# Fitting a nanobody to a basic patch on a SPOR domain

How do you grip a surface where long, positively charged side chains stand beside small residues and exposed backbone? Arginine and lysine have charged tips but greasy stems, while glycine, alanine and proline offer little to wrap around. That is the problem posed by this site on a SPOR domain-containing protein from Bacteroidia.

The target: MQHLKKERQEKAKPEQKEKTYDTGEYTQPANYGDVSMRSEEVEVVRGAIDHKAKYFIILGSFSVEDNANKLVRRLAKQGFAPNILRSPSGMYRVSGYYFNDERAARMEVDAIRKKYPEYDDLWLLIKK

The starting nanobody: EVQLVESGGGLVQAGGSLRLSCVASGIIVELNNMAWYRQPPGNERDWVATILLDILDYADSVKGRFTVSRDNAKNTLYLQMNSLEPEDTATYYCWDANNRIWGQGTLVTVSS

Backbone model:
Amino acid sequence: MQHLKKERQEKAKPEQKEKTYDTGEYTQPANYGDVSMRSEEVEVVRGAIDHKAKYFIILGSFSVEDNANKLVRRLAKQGFAPNILRSPSGMYRVSGYYFNDERAARMEVDAIRKKYPEYDDLWLLIKK
Amino acid sequence: EVQLVESGGGLVQAGGSLRLSCVASGIIVELNNMAWYRQPPGNERDWVATILLDILDYADSVKGRFTVSRDNAKNTLYLQMNSLEPEDTATYYCWDANNRIWGQGTLVTVSS
């Protein structure tokens, strides 16, 4: 738990630099049935991805690839289908699941938050 | 359609060995996050082992006794179980995390 919290805190720092409230829409904190969403032009750098995949549930973001790989290992043990996406800014975004449908993604976000309190700062990436 | 079919379960004496197989169709086992889970009688399903690309990992209770592997030519996932204990008695399931599909399960009973 503490090691995972340390990795998520590292991810939060880069995400906070990318997070802006000038979009005109402030997404609510986790746990209210809403989720922060962000559209990025990302590249898949680890894992198998359906070419139709558009919505990615991001469970951590890291500046160092080895830290992203550590989260991938944990997620695989927890039954996720982890992938690593590289953002235009060079961040390694670790997704746990992907979908081509927003409703399906939001339903899975709710399920993850109920089962895994450690992932309450998750967000949805929309792949451009 | 994705299908996972487990086999190789049965009754075995404590200290013995079994090899479970999971033959897959509709996916490429080499590319997916594949895992073994087990459900002891009357209990929840527990993670046993994972194989994803070059990542292999095991639950502490089976580490050193169980080995997960795959045969890419046969599109088959394996679980080699050695030094079996009565606590290993469970229905064993193959899991494909990418499609969120379970196999039907194969029963392993370890007698003392």
């Amino acid at each position: 738990m503490q090691h995972l919290k340390k990795e998520r805190q590292e991810k939060a720092k880069p995400e906070q630099k990318e997070k802006t409230y000038d979009t005109g829409e402030y997404t609510q904190p986790a746990n209210y049935g809403d989720v922060s969403m962000r559209s990025e032009e990302v590249e898949v750098v680890r894992g198998a991805i359906d070419h139709k995949a558009k919505y990615f549930i991001i469970l951590g973001s890291f500046s160092v690839e080895d830290n992203a790989n550590k989260l991938v290992r944990r997620l695989a043990k927890q039954g996720f289908a982890p992938n690593i996406l590289r953002s235009p800014s060079g961040m390694y975004r670790v997704s746990g699941y992907y979908f081509n449908d927003e409703r399906a993604a939001r339903m899975e976000v709710d399920a993850i938050r109920k089962k895994y309190p450690e992932y309450d700062d998750l967000w949805l990436l929309i792949k451009k | 359609e994705v299908q996972l079919v487990e086999s190789g379960g049965g009754l075995v004496q404590a200290g013995g060995s079994l090899r479970l197989s999971c033959v897959a169709s509709g996916i490429i086992v080499e590319l997916n996050n594949m895992a073994w889970y087990r459900q002891p009688p009357g209990n929840e399903r527990d993670w046993v082992a994972t194989i994803l690309l070059d990542i292999l990992d095991y639950a502490d209770s089976v580490k050193g006794r169980f080995t997960v592997s795959r045969d890419n030519a046969k599109n088959t996932l394996y679980l080699q179980m050695n030094s079996l204990e009565p606590e290993d008695t469970a229905t064993y399931y193959c899991w494909d995390a990418n499609n969120r599909i379970w196999g039907q399960g194969t029963l392993v009973t370890v007698s003392s």

All structures and binding effects here come from computation, not experiment. Numbering is sequential along each chain, not by an antibody scheme.

At the start, the binder's CDR1 loop uses N33 to hydrogen bond to the backbone of target F80. In CDR2, D54 and D57 form salt bridges with target R46 and K77, and in CDR3, R100 pairs with target E108. Each round makes swaps in the current lead, the best binder so far.

## Round 1: I28→N, N33→S, L52→I

For these three swaps, the predicted binding verdict is unfavorable. Binder N33 rests on target A76 besides bonding to F80, binder L52 lies against target P82, and binder I28 has no lasting contact. The variant cannot be placed reliably, so the responsible swap is unclear. The starting design stays.

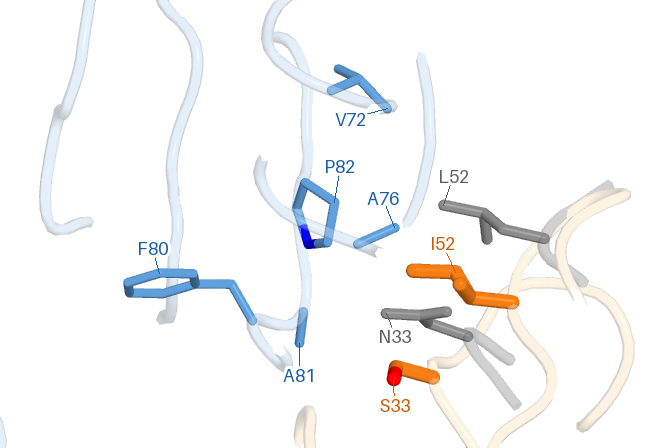
Binder N33→S and L52→I near target A76, F80 and P82, with old side chains gray, new ones orange and target residues blue. These views use one predicted model apiece and draw its polar contacts as dashes; the discussion ignores those that don't recur across predictions.

## Round 2: L31→Y, W95→H, N98→I

Introducing this trio lowers predicted affinity, and it is dropped. In the lead, W95 hydrogen bonds to the backbone of target G79, N98 leans on target A81, and L31 grazes target A48. No dependable pose emerges, though histidine may be too short to replace tryptophan's bond.

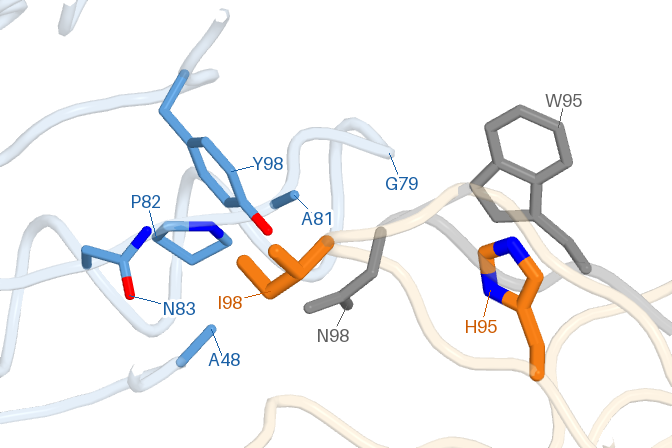
Binder N98→I and W95→H near target G79, A81 and Y98.

## Round 3: L31→D, D57→N, A97→G

With these swaps in place, the binder is predicted to underperform the current lead, which stays. They remove the charge that pairs with target K77 and the methyl group resting on target A81, and add an acid near target A48. Any could matter, since the new binding geometry is uncertain.

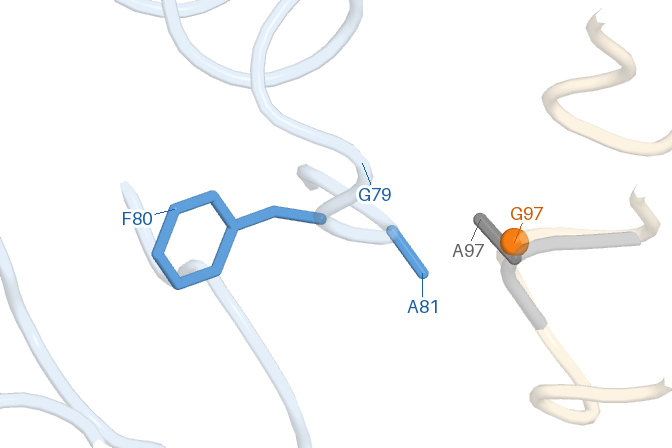
Binder A97→G, laid onto the earlier pose, near target G79, F80 and A81.

## Round 4: T50→I, L53→E

In this model, T50→I with L53→E appears to improve binding. Where the binder's threonine touches target A76, isoleucine also reaches K77. Binder L53 only skims target R46 and G47, whereas glutamate forms a salt bridge with that arginine. Extra nonpolar contact and charge pairing are both plausible contributors, and both swaps carry forward.

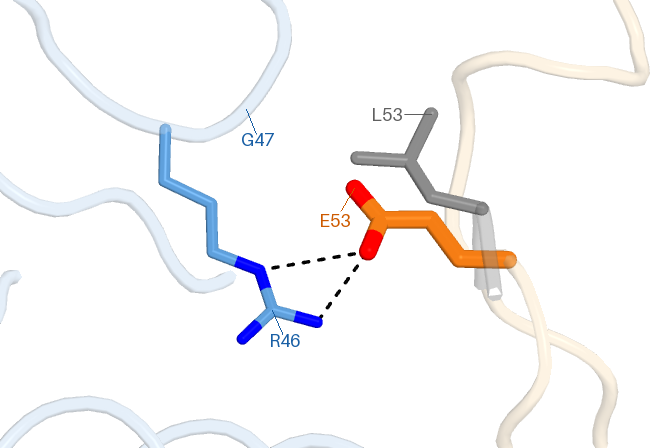
Binder L53→E beside target R46 and G47.

## Round 5: A97→L, R100→F

The computed verdict on this CDR3 pair is strongly unfavorable, so it is discarded. Phenylalanine cannot replace binder R100's salt bridge to target E108. Leucine may also crowd target G79 through A81, which the original alanine just brushes. Without a trustworthy pose, both explanations remain guesses.

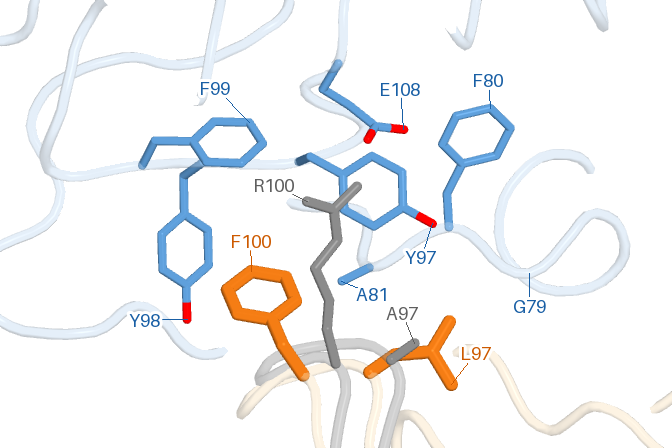
Binder R100→F and A97→L, laid onto the earlier pose, near target A81, Y97 and E108.

## Round 6: D54→N

Introducing D54→N sharply reduces predicted affinity, and aspartate stays. Binder D54 now makes only glancing contact with target R46, and the variant finds no reliable placement. Contacts hardly explain so large a loss, but the negative charge may attract this basic surface from a distance.

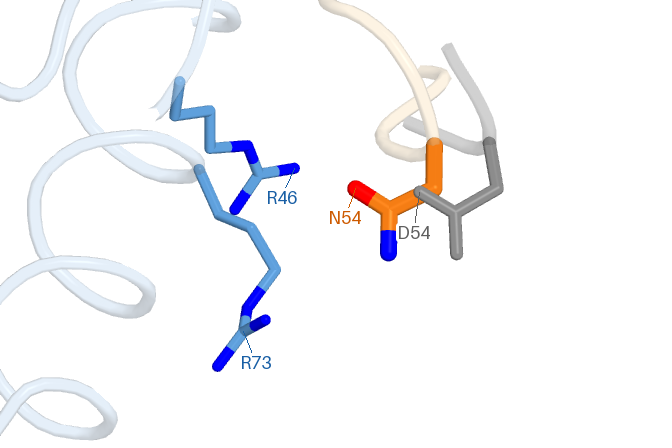
Binder D54→N, laid onto the earlier pose, near target R46 and R73.

## Round 7: N32→H, L52→I

With this pair in place, the binder falls behind the current lead in predicted binding. Binder H32 loses asparagine's faint contact with target A48, while binder I52 keeps target P82 and adds A76. Elsewhere, binder A97 settles onto target A81, but binder N33 loses its bond to the backbone of target F80. That loss may outweigh the added packing. Neither swap is kept.

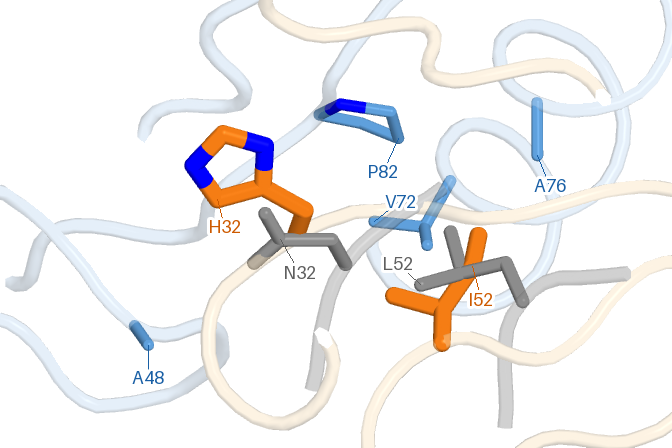
Binder L52→I and N32→H near target A48, A76 and P82.

## Round 8: I55→M

In this model, I55→M appears to weaken binding, so isoleucine remains. Both side chains lie against target R73, but the pose shifts. The binder gains A97 packing and an R100 bond to the backbone of target Y98. It loses N98 packing, the N33 bond to target F80 and the E53 salt bridge to target R46, apparently a poor trade.

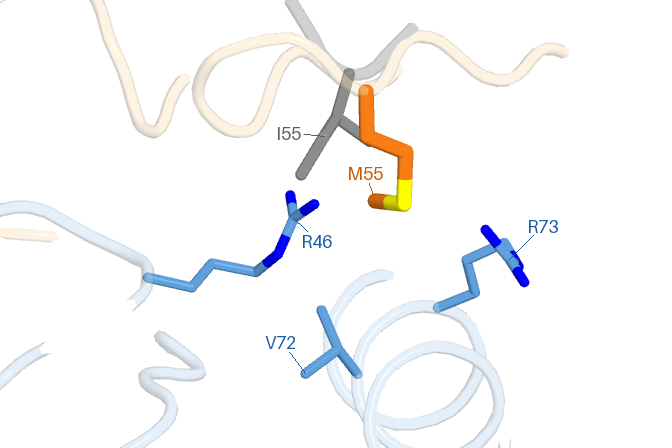
Binder I55→M near target R46, V72 and R73, with the old binder laid onto the new pose.

## Round 9: L31→I, N33→I, N98→M

Looking at these swaps, the predicted verdict is heavily unfavorable, and the lead stands. Binder N33 hydrogen bonds to the backbone of target A76 and F80, which an isoleucine side chain cannot do. That is a likely cost, but the pose is unresolved, and the other swaps could disturb contacts at target A48 and A81.

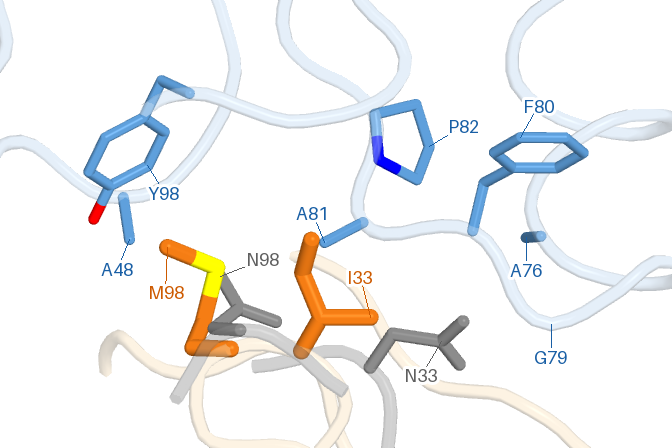
Binder N33→I and N98→M near target A76, F80 and A81.

## Round 10: D57→M

Introducing D57→M raises predicted affinity. By now, binder D57 touches target K77 without its original salt bridge. Methionine spans both target R73 and K77, probably suiting their hydrocarbon stems. Binder L31 and A97 also settle against target A48 and A81, respectively. This variant becomes the current lead.

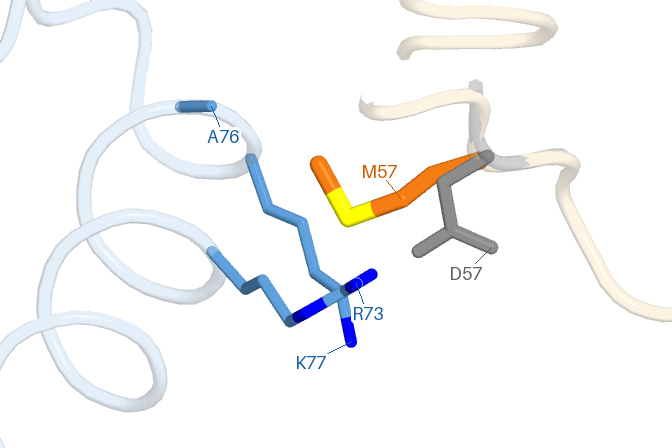
Binder D57→M near target R73, A76 and K77, with the old binder laid onto the new pose.

## Round 11: L52→I

With L52→I alone, the binder is predicted to fall far short of the current lead. Leucine sits against target P82, while the isoleucine variant has no convincing pose. The two are isomers, so shape is the likely issue: isoleucine branches closer to the backbone. Leucine stays.

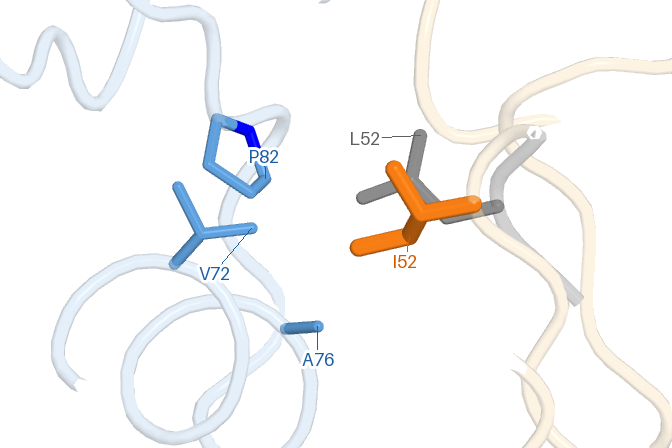
Binder L52→I near target V72, A76 and P82.

## Round 12: L31→F, E53→L

In this model, the pair appears to leave binding much worse, and it is set aside. Binder F31 keeps leucine's contact with target A48. Binder L53 rests on target G47, giving up glutamate's bond to that residue's backbone and its salt bridge to target R46. Those polar losses are the likelier cause, though neither swap is tested alone.

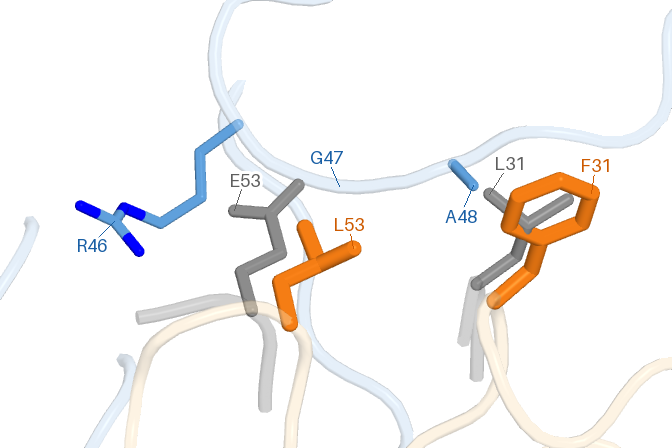
Binder E53→L and L31→F near target R46, G47 and A48.

## Round 13: Y58→K

For Y58→K, the computed binding verdict is unfavorable, so the lead is unchanged. Neither side chain at this CDR2 position holds a steady contact with the target, which leaves the result unexplained.

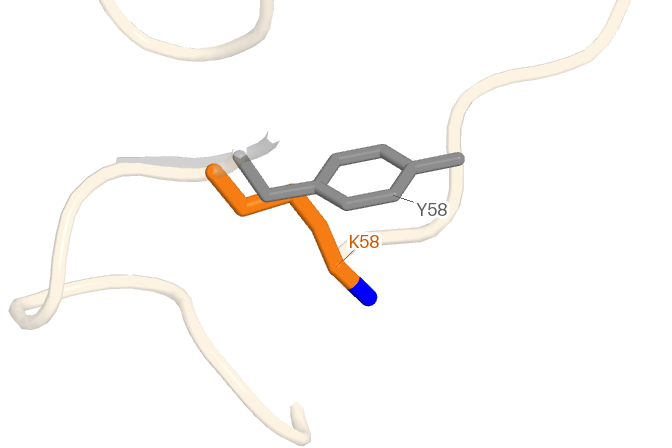
Binder Y58→K, with no target residue close enough to draw.

## Round 14: I50→T

Restoring threonine with I50→T greatly decreases predicted affinity. Binder I50 nestles against target A76 and K77, and the reverted design cannot be positioned with confidence. This isolates half of round 4 and suggests that the larger, nonpolar side chain matters in its own right. Isoleucine is retained.

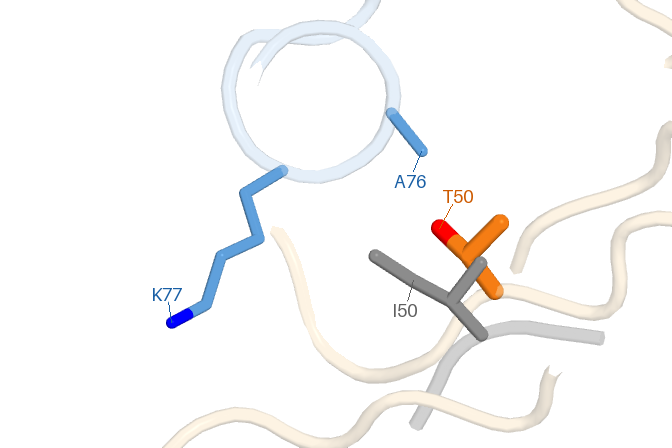
Binder I50→T beside target A76 and K77.

## Round 15: L31→F, R100→Y

With these swaps, the modelled binder underperforms the current lead, and both are dropped. The pose shifts, and binder F31 meets target P14 instead of A48. Binder Y100 still touches target Y97, hydrogen bonds to target Q16 and reaches E18, K19 and A81. These additions apparently fail to repay losing the salt bridge to target E108 and binder N33's bond to target F80.

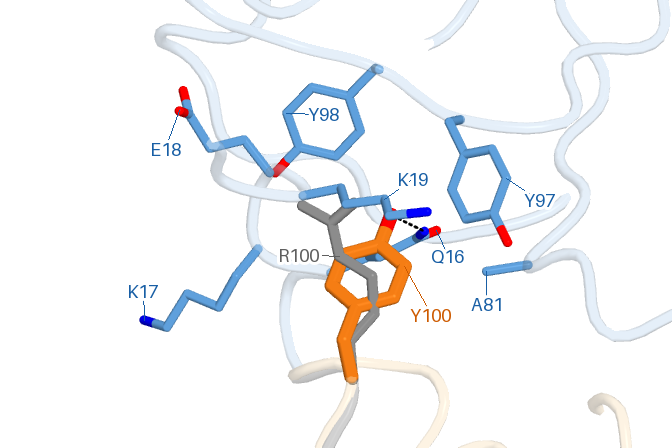
Binder R100→Y near target Q16, E18, K19 and Y97, with the old binder laid onto the new pose.

## Round 16: L56→I, M57→Y, Y58→K

In this model, these CDR2 swaps appear to make binding far better, and all carry forward. Where methionine lies along target R73 and K77, binder Y57 hydrogen bonds to target R46 and N69 and presses against N69, V72 and R73. The backbone of binder K58 bonds to target R73, while binder position 56 still has no steady contact.

The pose shifts too, moving binder N33's hydrogen bond from target F80 to A48. Tyrosine's ring and hydroxyl plausibly suit this mixed surface, but no single swap can take the credit. Since Y58→K alone fares worse, context seems to matter.

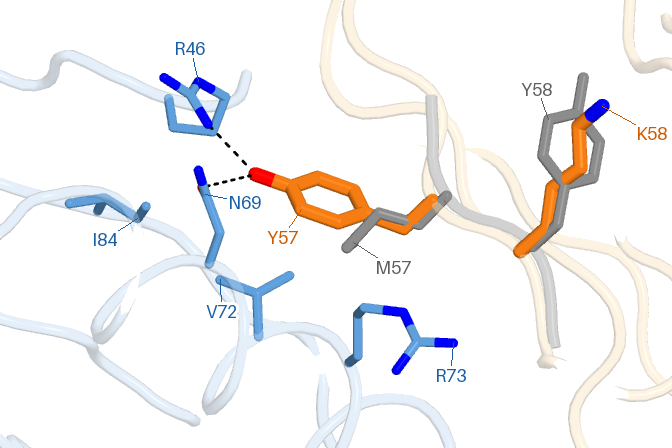
Binder M57→Y and Y58→K near target R46, N69, V72 and R73, with the old binder laid onto the new pose.

## Round 17: L52→I, K58→R, N98→E

Looking at this set, the predicted verdict is strongly unfavorable. In the lead, L52 now lies against target R46, K58's backbone bonds to target R73, and N98 hydrogen bonds to target Y98 and the backbone of A48. The variant yields no credible pose. Round 11 makes L52→I a suspect, but glutamate also lacks asparagine's hydrogen bond donor. None is kept.

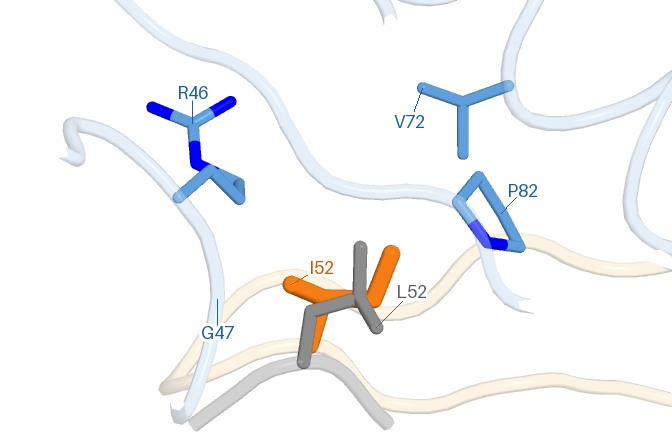
Binder L52→I near target R46, G47, V72 and P82.

## What this target wants

The best design comes from round 16 and is predicted to bind far better than the start, with a confidently modelled interface. It carries T50→I, L53→E, L56→I, D57→Y and Y58→K.

Its sequence: EVQLVESGGGLVQAGGSLRLSCVASGIIVELNNMAWYRQPPGNERDWVAIILEDIIYKADSVKGRFTVSRDNAKNTLYLQMNSLEPEDTATYYCWDANNRIWGQGTLVTVSS

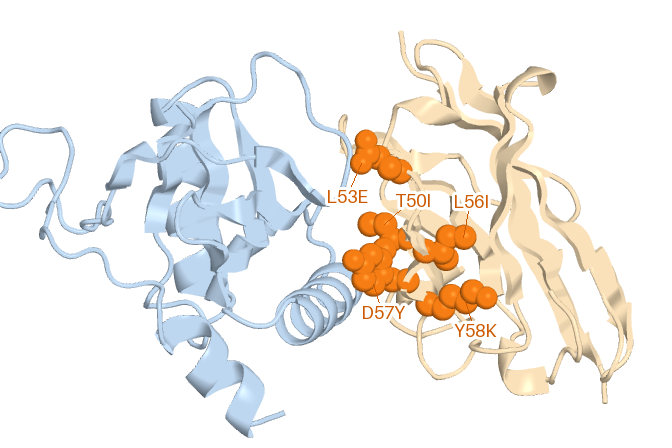
The final complex, with the target pale blue, the binder pale orange and side chains that differ from the start as orange spheres.

The predictions favor a CDR2 that combines packing with polar bonds. Nonpolar binder I50 covers target P82, binder L52 and I55 lie along target R46, and binder Y57 offers both a ring and a hydroxyl. Acids are favored at binder positions 53 and 54, although neither forms a salt bridge in the final pose. Those come from the binder's framework D46 and D60, which pair with target K77 and R73, while framework W47 rests against both partners.

Outside CDR2, the models favor asparagines at binder positions 33 and 98, both bonding to the backbone of target A48. Binder W95 and small A97 cover target A81, and binder R100 lies against target Y97 and F99.

The predictions argue against isoleucine at binder position 52, threonine at 50, methionine at 55 and neutralizing D54. Less certainly, because the swaps come in groups, they discourage greasy or aromatic replacements for binder N33, E53, N98 and R100.